A single histidine, the only one in the target, sits on the helical face that this nanobody is modelled against. The target is an HPt domain-containing protein from Gammaproteobacteria bacterium RIFCSPLOWO2_02_FULL_56_15.

Target sequence: MSNSKIPVTIDIDLEDLIPGFLTNRGKDLGTLRNALECSDFPVMQSIGHSLKGVGGGYGFDRMSEIGAAIENAARIKNVEQLKELIENYSDYLTRVEVRFE

Starting nanobody (VHH): QVQLVESGGGLVQAGGSLTLSCVASGRTRRLKVMGWFRQAPGKEREFVAAISRSDGSTNYADSVKGRFTISRDDAKNTVYLQMNSLKPEETAVYYCAAMHLDVDPSNQYNYDYWGQGTQVTVSS

In silico complex, binder last:
């Protein structure tokens, strides 16, 4: 049972940006799912690259790792791995718990 | 908090030119990229151009390369979009956007702040 939360500590100065940031990450998930359905590997590679950057930049390290993995899997057109990674990303978004300091 | 205010929109004949401006105010020191998007009626918002504050590099949508130029004035916290040889299909609301990270500037979901937009109408 994976009800556990994934804590992420973010600079308090960024607090106002986080709700929009997470909403936009949900938009990225939608784009990934559509691209997978359409076998659009360039789009998945681009989104993976973007998640690596924005995740790392804001301190969402696990998001950055998932993004990098999606980018790599899309580059080699590994559909089975992409399905798993997109599901992992979806699960991560439901479990992340942001804390500010 | 950052506020973005666009100006310079209006009506112009096809083949004409306009310059859009976007003034950023508030906590602008950490902004890394500013750019422009546009949304025509009934269409999705699309990337137009962006400029990086760190190295001045620019990115353009293919449809505007050679006709549009983005530039900045750091002293005024302002970016400009010079639009030449305007076409009727470029009629849209043009939005200024800004983000704290220097990542893919063509992905609208990477941007942290958005202006209210300025209307550009290109008559045939």

Every structure here, like every gain, loss or tie, is a computational estimate rather than a measurement. Numbering runs sequentially along each chain, with no antibody scheme applied.

The starting binder works through CDR3. Its H100, D112 and Y113 gather around target L17, with D112 also hydrogen bonding to target Y58. Its L101 and V103 cover a patch made of target G53, V54, G57 and Y58. Binder Y109 rests against target N24 and K27 and makes backbone hydrogen bonds with N24 and R25, while binder N110 hydrogen bonds to target S50, next door to the histidine, H49. This design is the current lead until a candidate beats it, and each candidate is built on the lead of the moment.

Pairing R to S at position 27 with Y to K at position 109 is worth a look, because it is predicted to impair binding. Binder R27, in CDR1, only grazes target D13, whereas Y109 is well engaged around target N24. The candidate has no reliable pose. A lysine near target R25 and K27 could be repelled, but the two edits cannot be separated, and neither is kept.

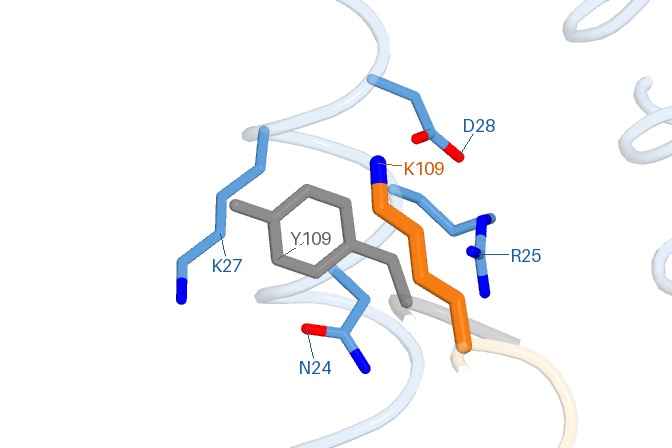
Y to K at position 109 near target N24, R25, K27 and D28, with the old side chain gray, the new one orange and target residues blue. Each close-up shows one of several predicted models, with close polar atoms joined by dashes; the text counts only contacts that most of the models share.

The verdict on D to P at position 102 is improved predicted binding, and this becomes the current lead. Neither residue makes a lasting contact with the target, so contacts don't explain the gain. Proline restricts the backbone, and here it may steady CDR3 between binder L101 and V103, which do touch the target.

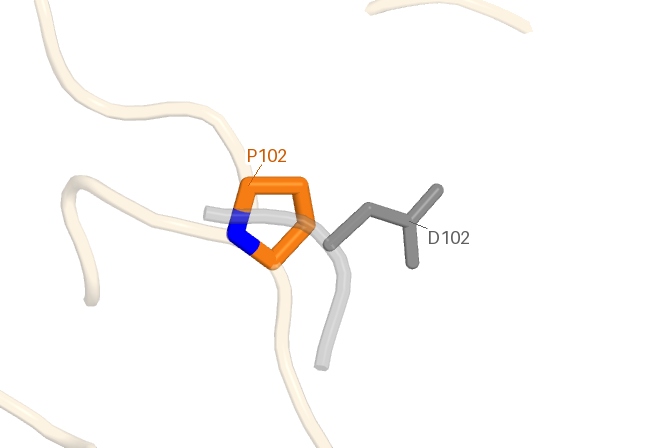
D to P at position 102, with no target residue close enough to draw.

Under V to M at position 103, computed affinity goes down sharply. The binder's valine lies against target G53 and V54, and with methionine the model cannot place the binder with confidence. Glycine lets a partner come very close to the helix backbone, so my inference is that a compact side chain fits here and a long one has nowhere to go.

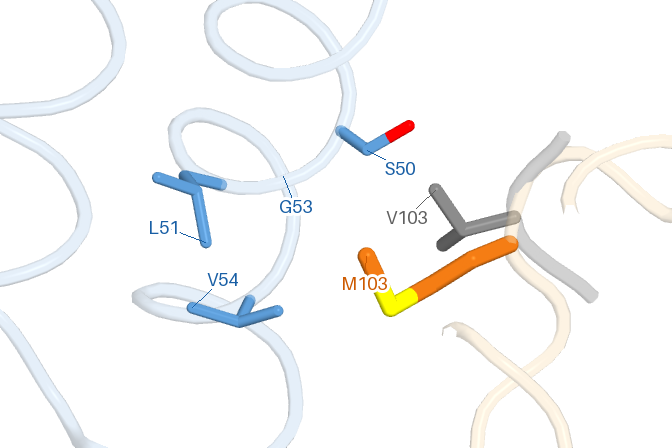
V to M at position 103, beside target S50, L51, G53 and V54.

The variant with N to D at position 110 is predicted to bind far less tightly than the current lead. Asparagine hydrogen bonds to target S50, while the aspartate candidate finds no convincing pose. The two are nearly the same shape, which suggests that the added charge or the lost hydrogen bond donor is the trouble.

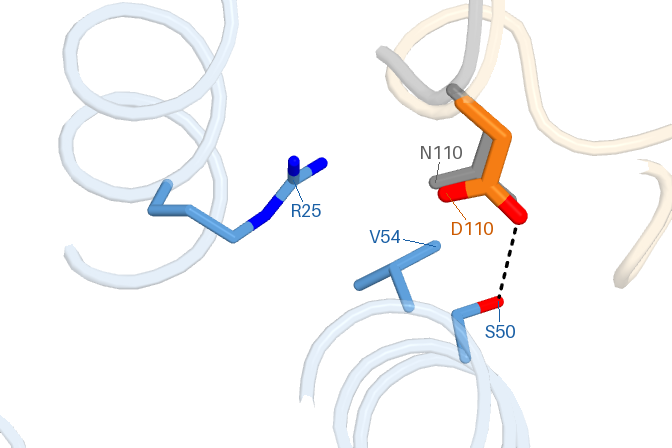
N to D at position 110, beside target R25, S50 and V54.

Changing N to S at position 110 is expected to improve binding greatly, and it joins the current lead. Serine keeps the hydrogen bond to target S50, and the pose shifts. Binder Y109 gives up its contacts with target N24 and R25 and settles against S46. Binder D104 now touches target H49, and binder N107 hydrogen bonds to the backbone of target S46. The shorter side chain plausibly lets CDR3 seat better along this helix.

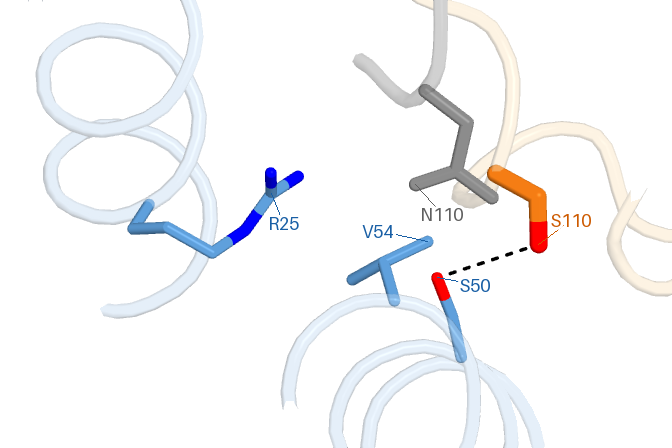
N to S at position 110, beside target R25, S50 and V54.

The form with L to A at position 101 grips the target less tightly in the model. Leucine lies against target G57 and Y58, whereas alanine only brushes V54 and Y58, and binder V103 loses touch with target V54. A methyl group seems too small to cover this nonpolar patch, so leucine stays.

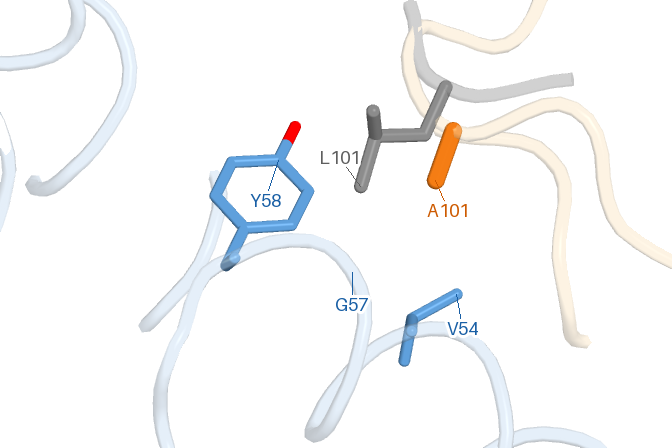
L to A at position 101, facing target V54, G57 and Y58.

Combining V to I at position 33 with S to K at position 52 deserves a look, because it improves predicted binding. Both are carried forward. These CDR1 and CDR2 positions have no stable target contact before or after. Elsewhere, binder S110 adds a backbone hydrogen bond with target S50, and binder V103 slips off target V54. The effect looks indirect, perhaps through how the loops are supported, and neither edit can take the credit alone.

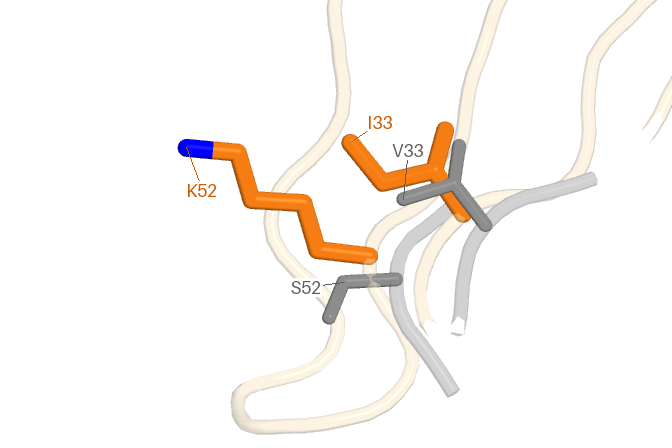
V to I at position 33 and S to K at position 52, with no target residue near enough to draw.

For L to H at position 101, the computed verdict is reduced binding. Histidine still meets target G57 and Y58 but misses V54, which binder V103 picks up. Farther along the loop, binder D104 loses both its hydrogen bond and its packing with target H49. A polar ring may suit the nonpolar patch poorly and unsettle the neighbouring stretch of CDR3.

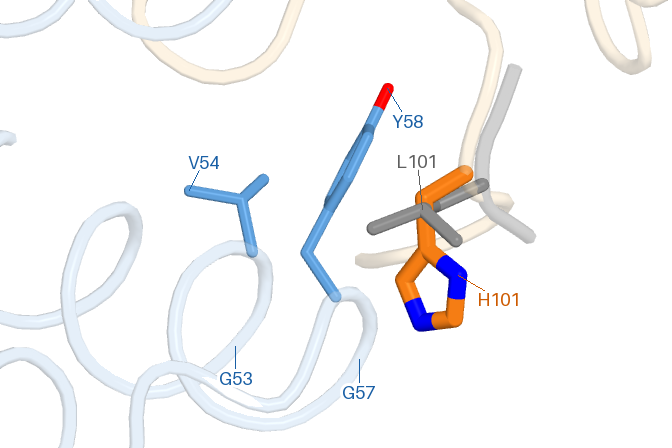
L to H at position 101, facing target G53, V54, G57 and Y58.

Under R to Q at position 30 plus N to Q at position 107, predicted affinity falls steeply. Binder R30, in CDR1, forms a salt bridge with target D16, hydrogen bonds to the backbone of D13 and leans on L17. Neutral glutamine retains only the L17 contact. At position 107, the longer amide touches target H49 in place of bonding to the S46 backbone. Polar anchors disappear at two separate places, and either loss could matter.

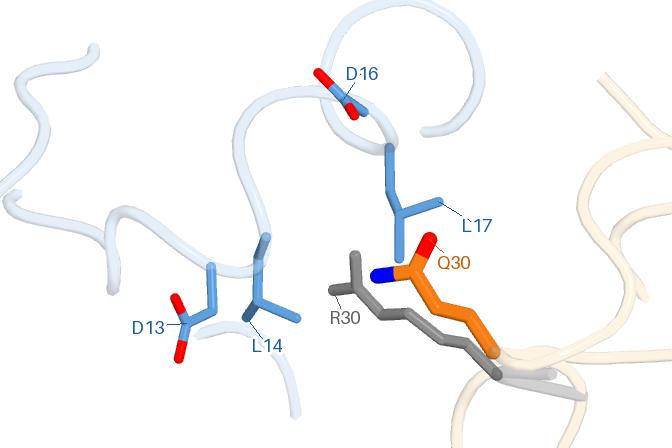
R to Q at position 30, near target D13, L14, D16 and L17.

The candidate with Y to W at position 109 is modelled to bind about as tightly as the current lead, which keeps its tyrosine. Both rings lie against target S46 and I47, and both residues make a backbone hydrogen bond with S50. Tryptophan reaches target T31, and binder N107 gains a hydrogen bond to S46, but the backbone bond that tyrosine now has with target R25 is gone. The gains and the loss apparently balance.

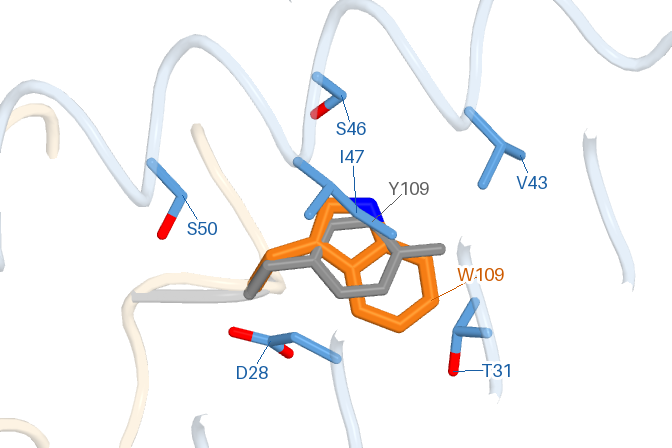
Y to W at position 109, among target D28, T31, V43, S46, I47 and S50.

Swapping L to I at position 101 probably makes no difference to binding, going by the prediction, and the lead is unchanged. Isoleucine holds on to target G57 and Y58 and drops V54. Histidine covers those same residues and fares worse, so a sizeable aliphatic side chain seems to count for more than the V54 contact itself.

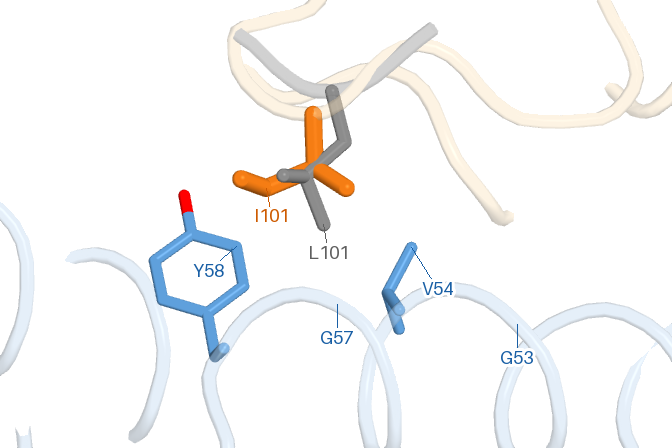
L to I at position 101, facing target G53, V54, G57 and Y58.

With H to N at position 100 and S to D at position 110, the binder is predicted to grip less tightly. Asparagine still touches target L17. Aspartate keeps a hydrogen bond to target S50 and presses against S50 and V54, but lacks serine's backbone bond. Binder D104 comes away from target H49, while binder D112 gains a backbone hydrogen bond with target N24. This fits the earlier poor showing of aspartate at 110, though the edit at 100 may contribute.

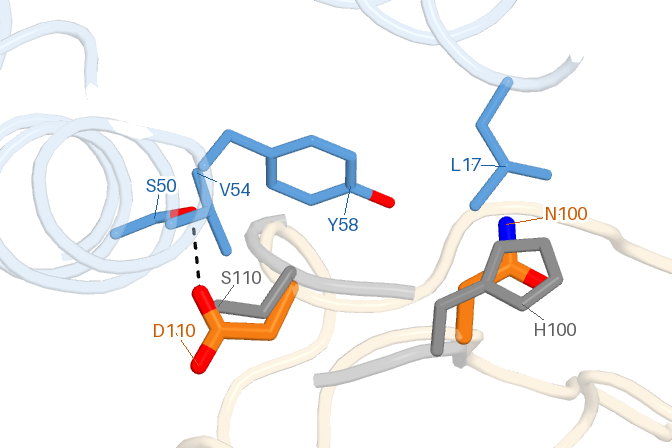
S to D at position 110 and H to N at position 100, with target L17, S50, V54 and Y58.

The edit D to Q at position 112 is worth a look, because it severely impairs computed binding. In the current lead this aspartate only skims target N24, yet the glutamine candidate has no dependable pose. So faint a contact doesn't account for the result. The aspartate might help shape the base of CDR3, or its charge might complement target R25.

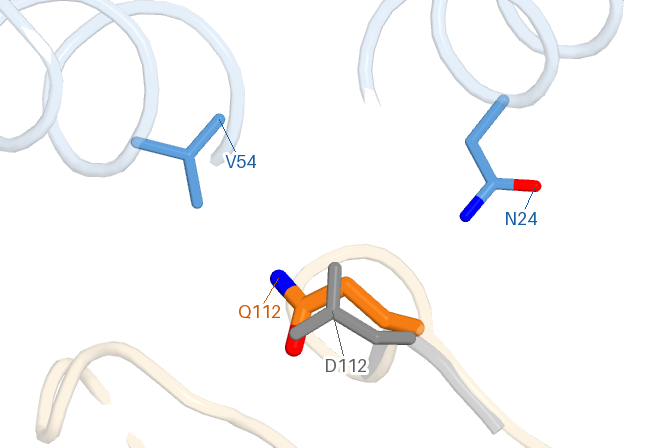
D to Q at position 112, near target N24 and V54.

The verdict on D to I at position 104 is much reduced predicted binding. The binder's aspartate sits against target H49 and hydrogen bonds to it, and with isoleucine no trustworthy pose emerges. A carboxylate is a natural acceptor for a histidine NH, and a hydrocarbon cannot stand in for it, which is the likely cause.

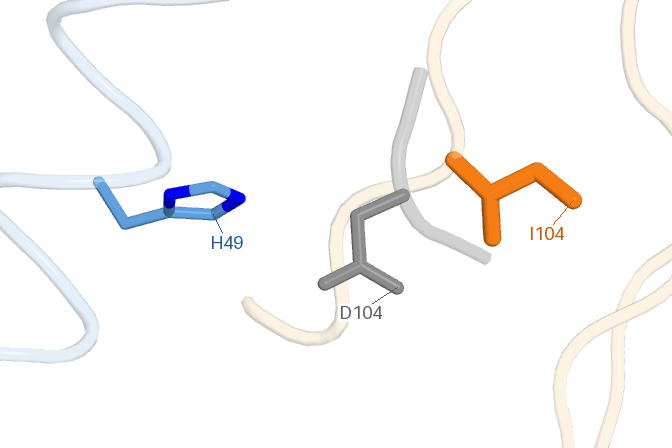
D to I at position 104, next to target H49.

Under M to V at position 99 together with H to P at position 100, modelled affinity drops a long way. Position 99 has no persistent target contact in either form, and proline touches target L17 as histidine does. Binder V103 leaves target G53, and new contacts don't compensate: binder R27 meets target D16, and binder D112 forms a salt bridge with target R25. Proline could distort the start of CDR3, but its effect is not isolated here.

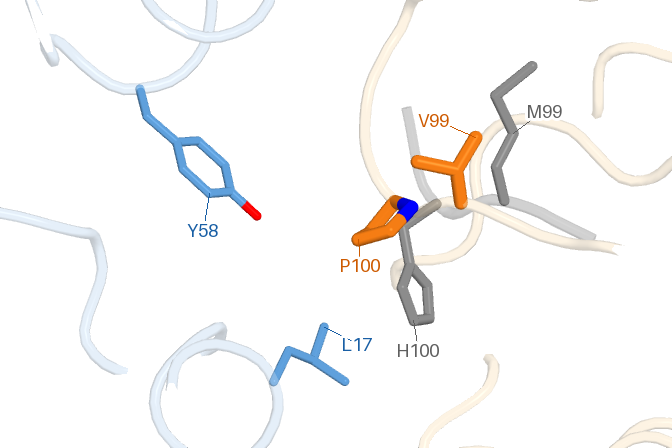
H to P at position 100 and M to V at position 99, with target L17 and Y58.

The variant carrying H to M at position 100 and N to T at position 107 is expected to bind far less tightly than the current lead. It replaces both a ring resting on target L17 and an amide bonded to the backbone of target S46. The resulting pose is too uncertain to read. Threonine may be too short for that bond, and flexible methionine may be a poor substitute for the ring.

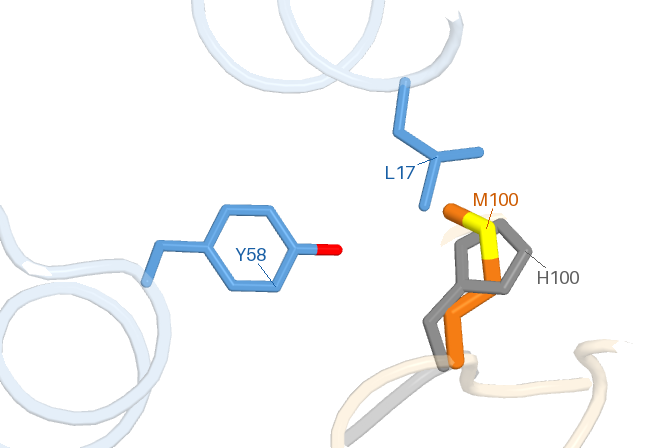
H to M at position 100, near target L17 and Y58.

Putting H to I at position 100 alongside Y to K at position 109 probably impairs binding badly, according to the model. The histidine on target L17 and the aromatic ring on target S46 and I47 go at once, and the binder has no clear placement. Both candidates with lysine at 109 lose ground while tryptophan is tolerated, hinting at an aromatic preference, although lysine is never tested alone.

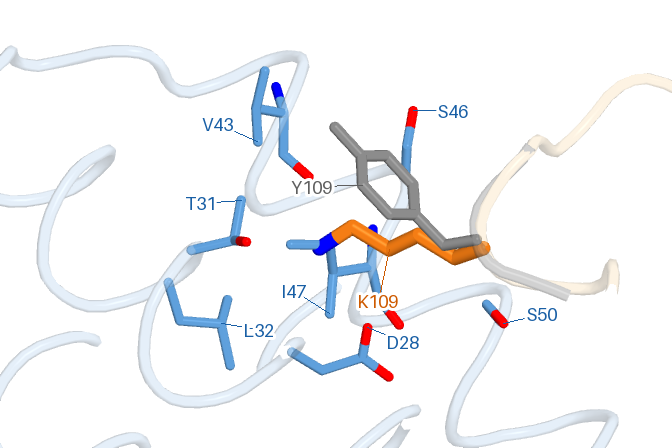
Y to K at position 109, laid onto the earlier design's pose, among target D28, T31, L32, V43, S46, I47 and S50.

The form with R to Q at position 30 and L to I at position 101 has a weaker predicted grip. Glutamine only grazes target D13 and L17, without the salt bridge to D16, while isoleucine again covers target G57 and Y58. Binder R27 comes to rest against target D16, and binder D104 loses its hold on H49. Since the isoleucine alone is neutral in this same lead, losing the arginine is the likelier cause.

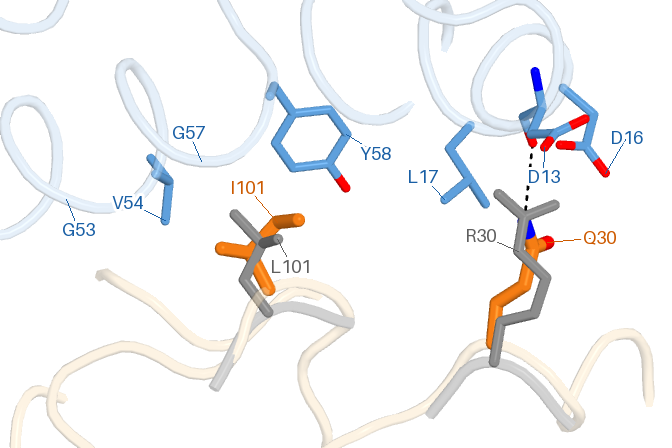
L to I at position 101 and R to Q at position 30, with target D13, D16, L17, G53, V54, G57 and Y58.

The edit H to A at position 100 merits a look, because it strongly impairs predicted binding. Histidine rests on target L17, whereas alanine hardly reaches L17 or Y58. Contacts appear elsewhere, between binder N107, Y109 and D112 and target S46, V43 and N24 respectively, without rescuing it. As a single edit, this shows that position 100 matters in its own right, plausibly because the ring both covers L17 and helps set the loop's shape.

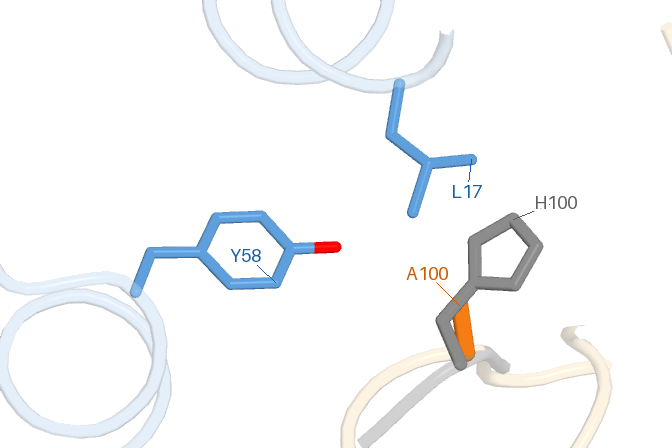
H to A at position 100, near target L17 and Y58.

The best design overall carries V to I at position 33, S to K at position 52, D to P at position 102 and N to S at position 110. It is predicted to bind far better than the start, and its interface is modelled with confidence.

Final sequence: QVQLVESGGGLVQAGGSLTLSCVASGRTRRLKIMGWFRQAPGKEREFVAAIKRSDGSTNYADSVKGRFTISRDDAKNTVYLQMNSLKPEETAVYYCAAMHLPVDPSNQYSYDYWGQGTQVTVSS

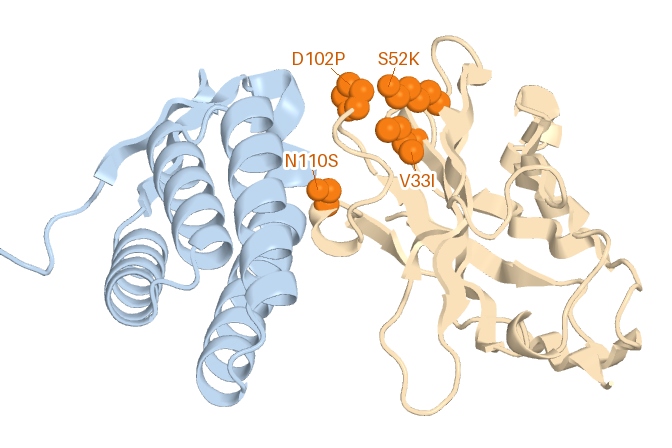
The whole final complex, with the target pale blue, the binder pale orange and the side chains that differ from the start as orange spheres.

Against this target, the predictions favor a CDR3 with closely fitted polar groups along the histidine-bearing helix: a small serine at 110 for target S50, aspartate at 104 for H49 and, on less direct evidence, asparagine at 107 for the S46 backbone. For packing, they favor histidine at 100 on target L17, leucine or isoleucine at 101 on G57 and Y58, compact valine at 103 over G53, and tyrosine or tryptophan at 109 on S46 and I47.

In CDR1 they favor arginine at 30 facing target D16, with which binder R27 also forms a salt bridge in the final model. Residues with little or no contact count too, namely proline at 102, aspartate at 112, and I33 with K52 as a pair. Binder framework E44 sits near the like-charged target D40, a possible liability that remains untested.

The predictions argue against alanine at 100 or 101, histidine at 101, a long side chain at 103, a hydrocarbon at 104 and aspartate at 110. They also caution against judging an edit by the contacts it adds, since several candidates gain new ones and still fare worse.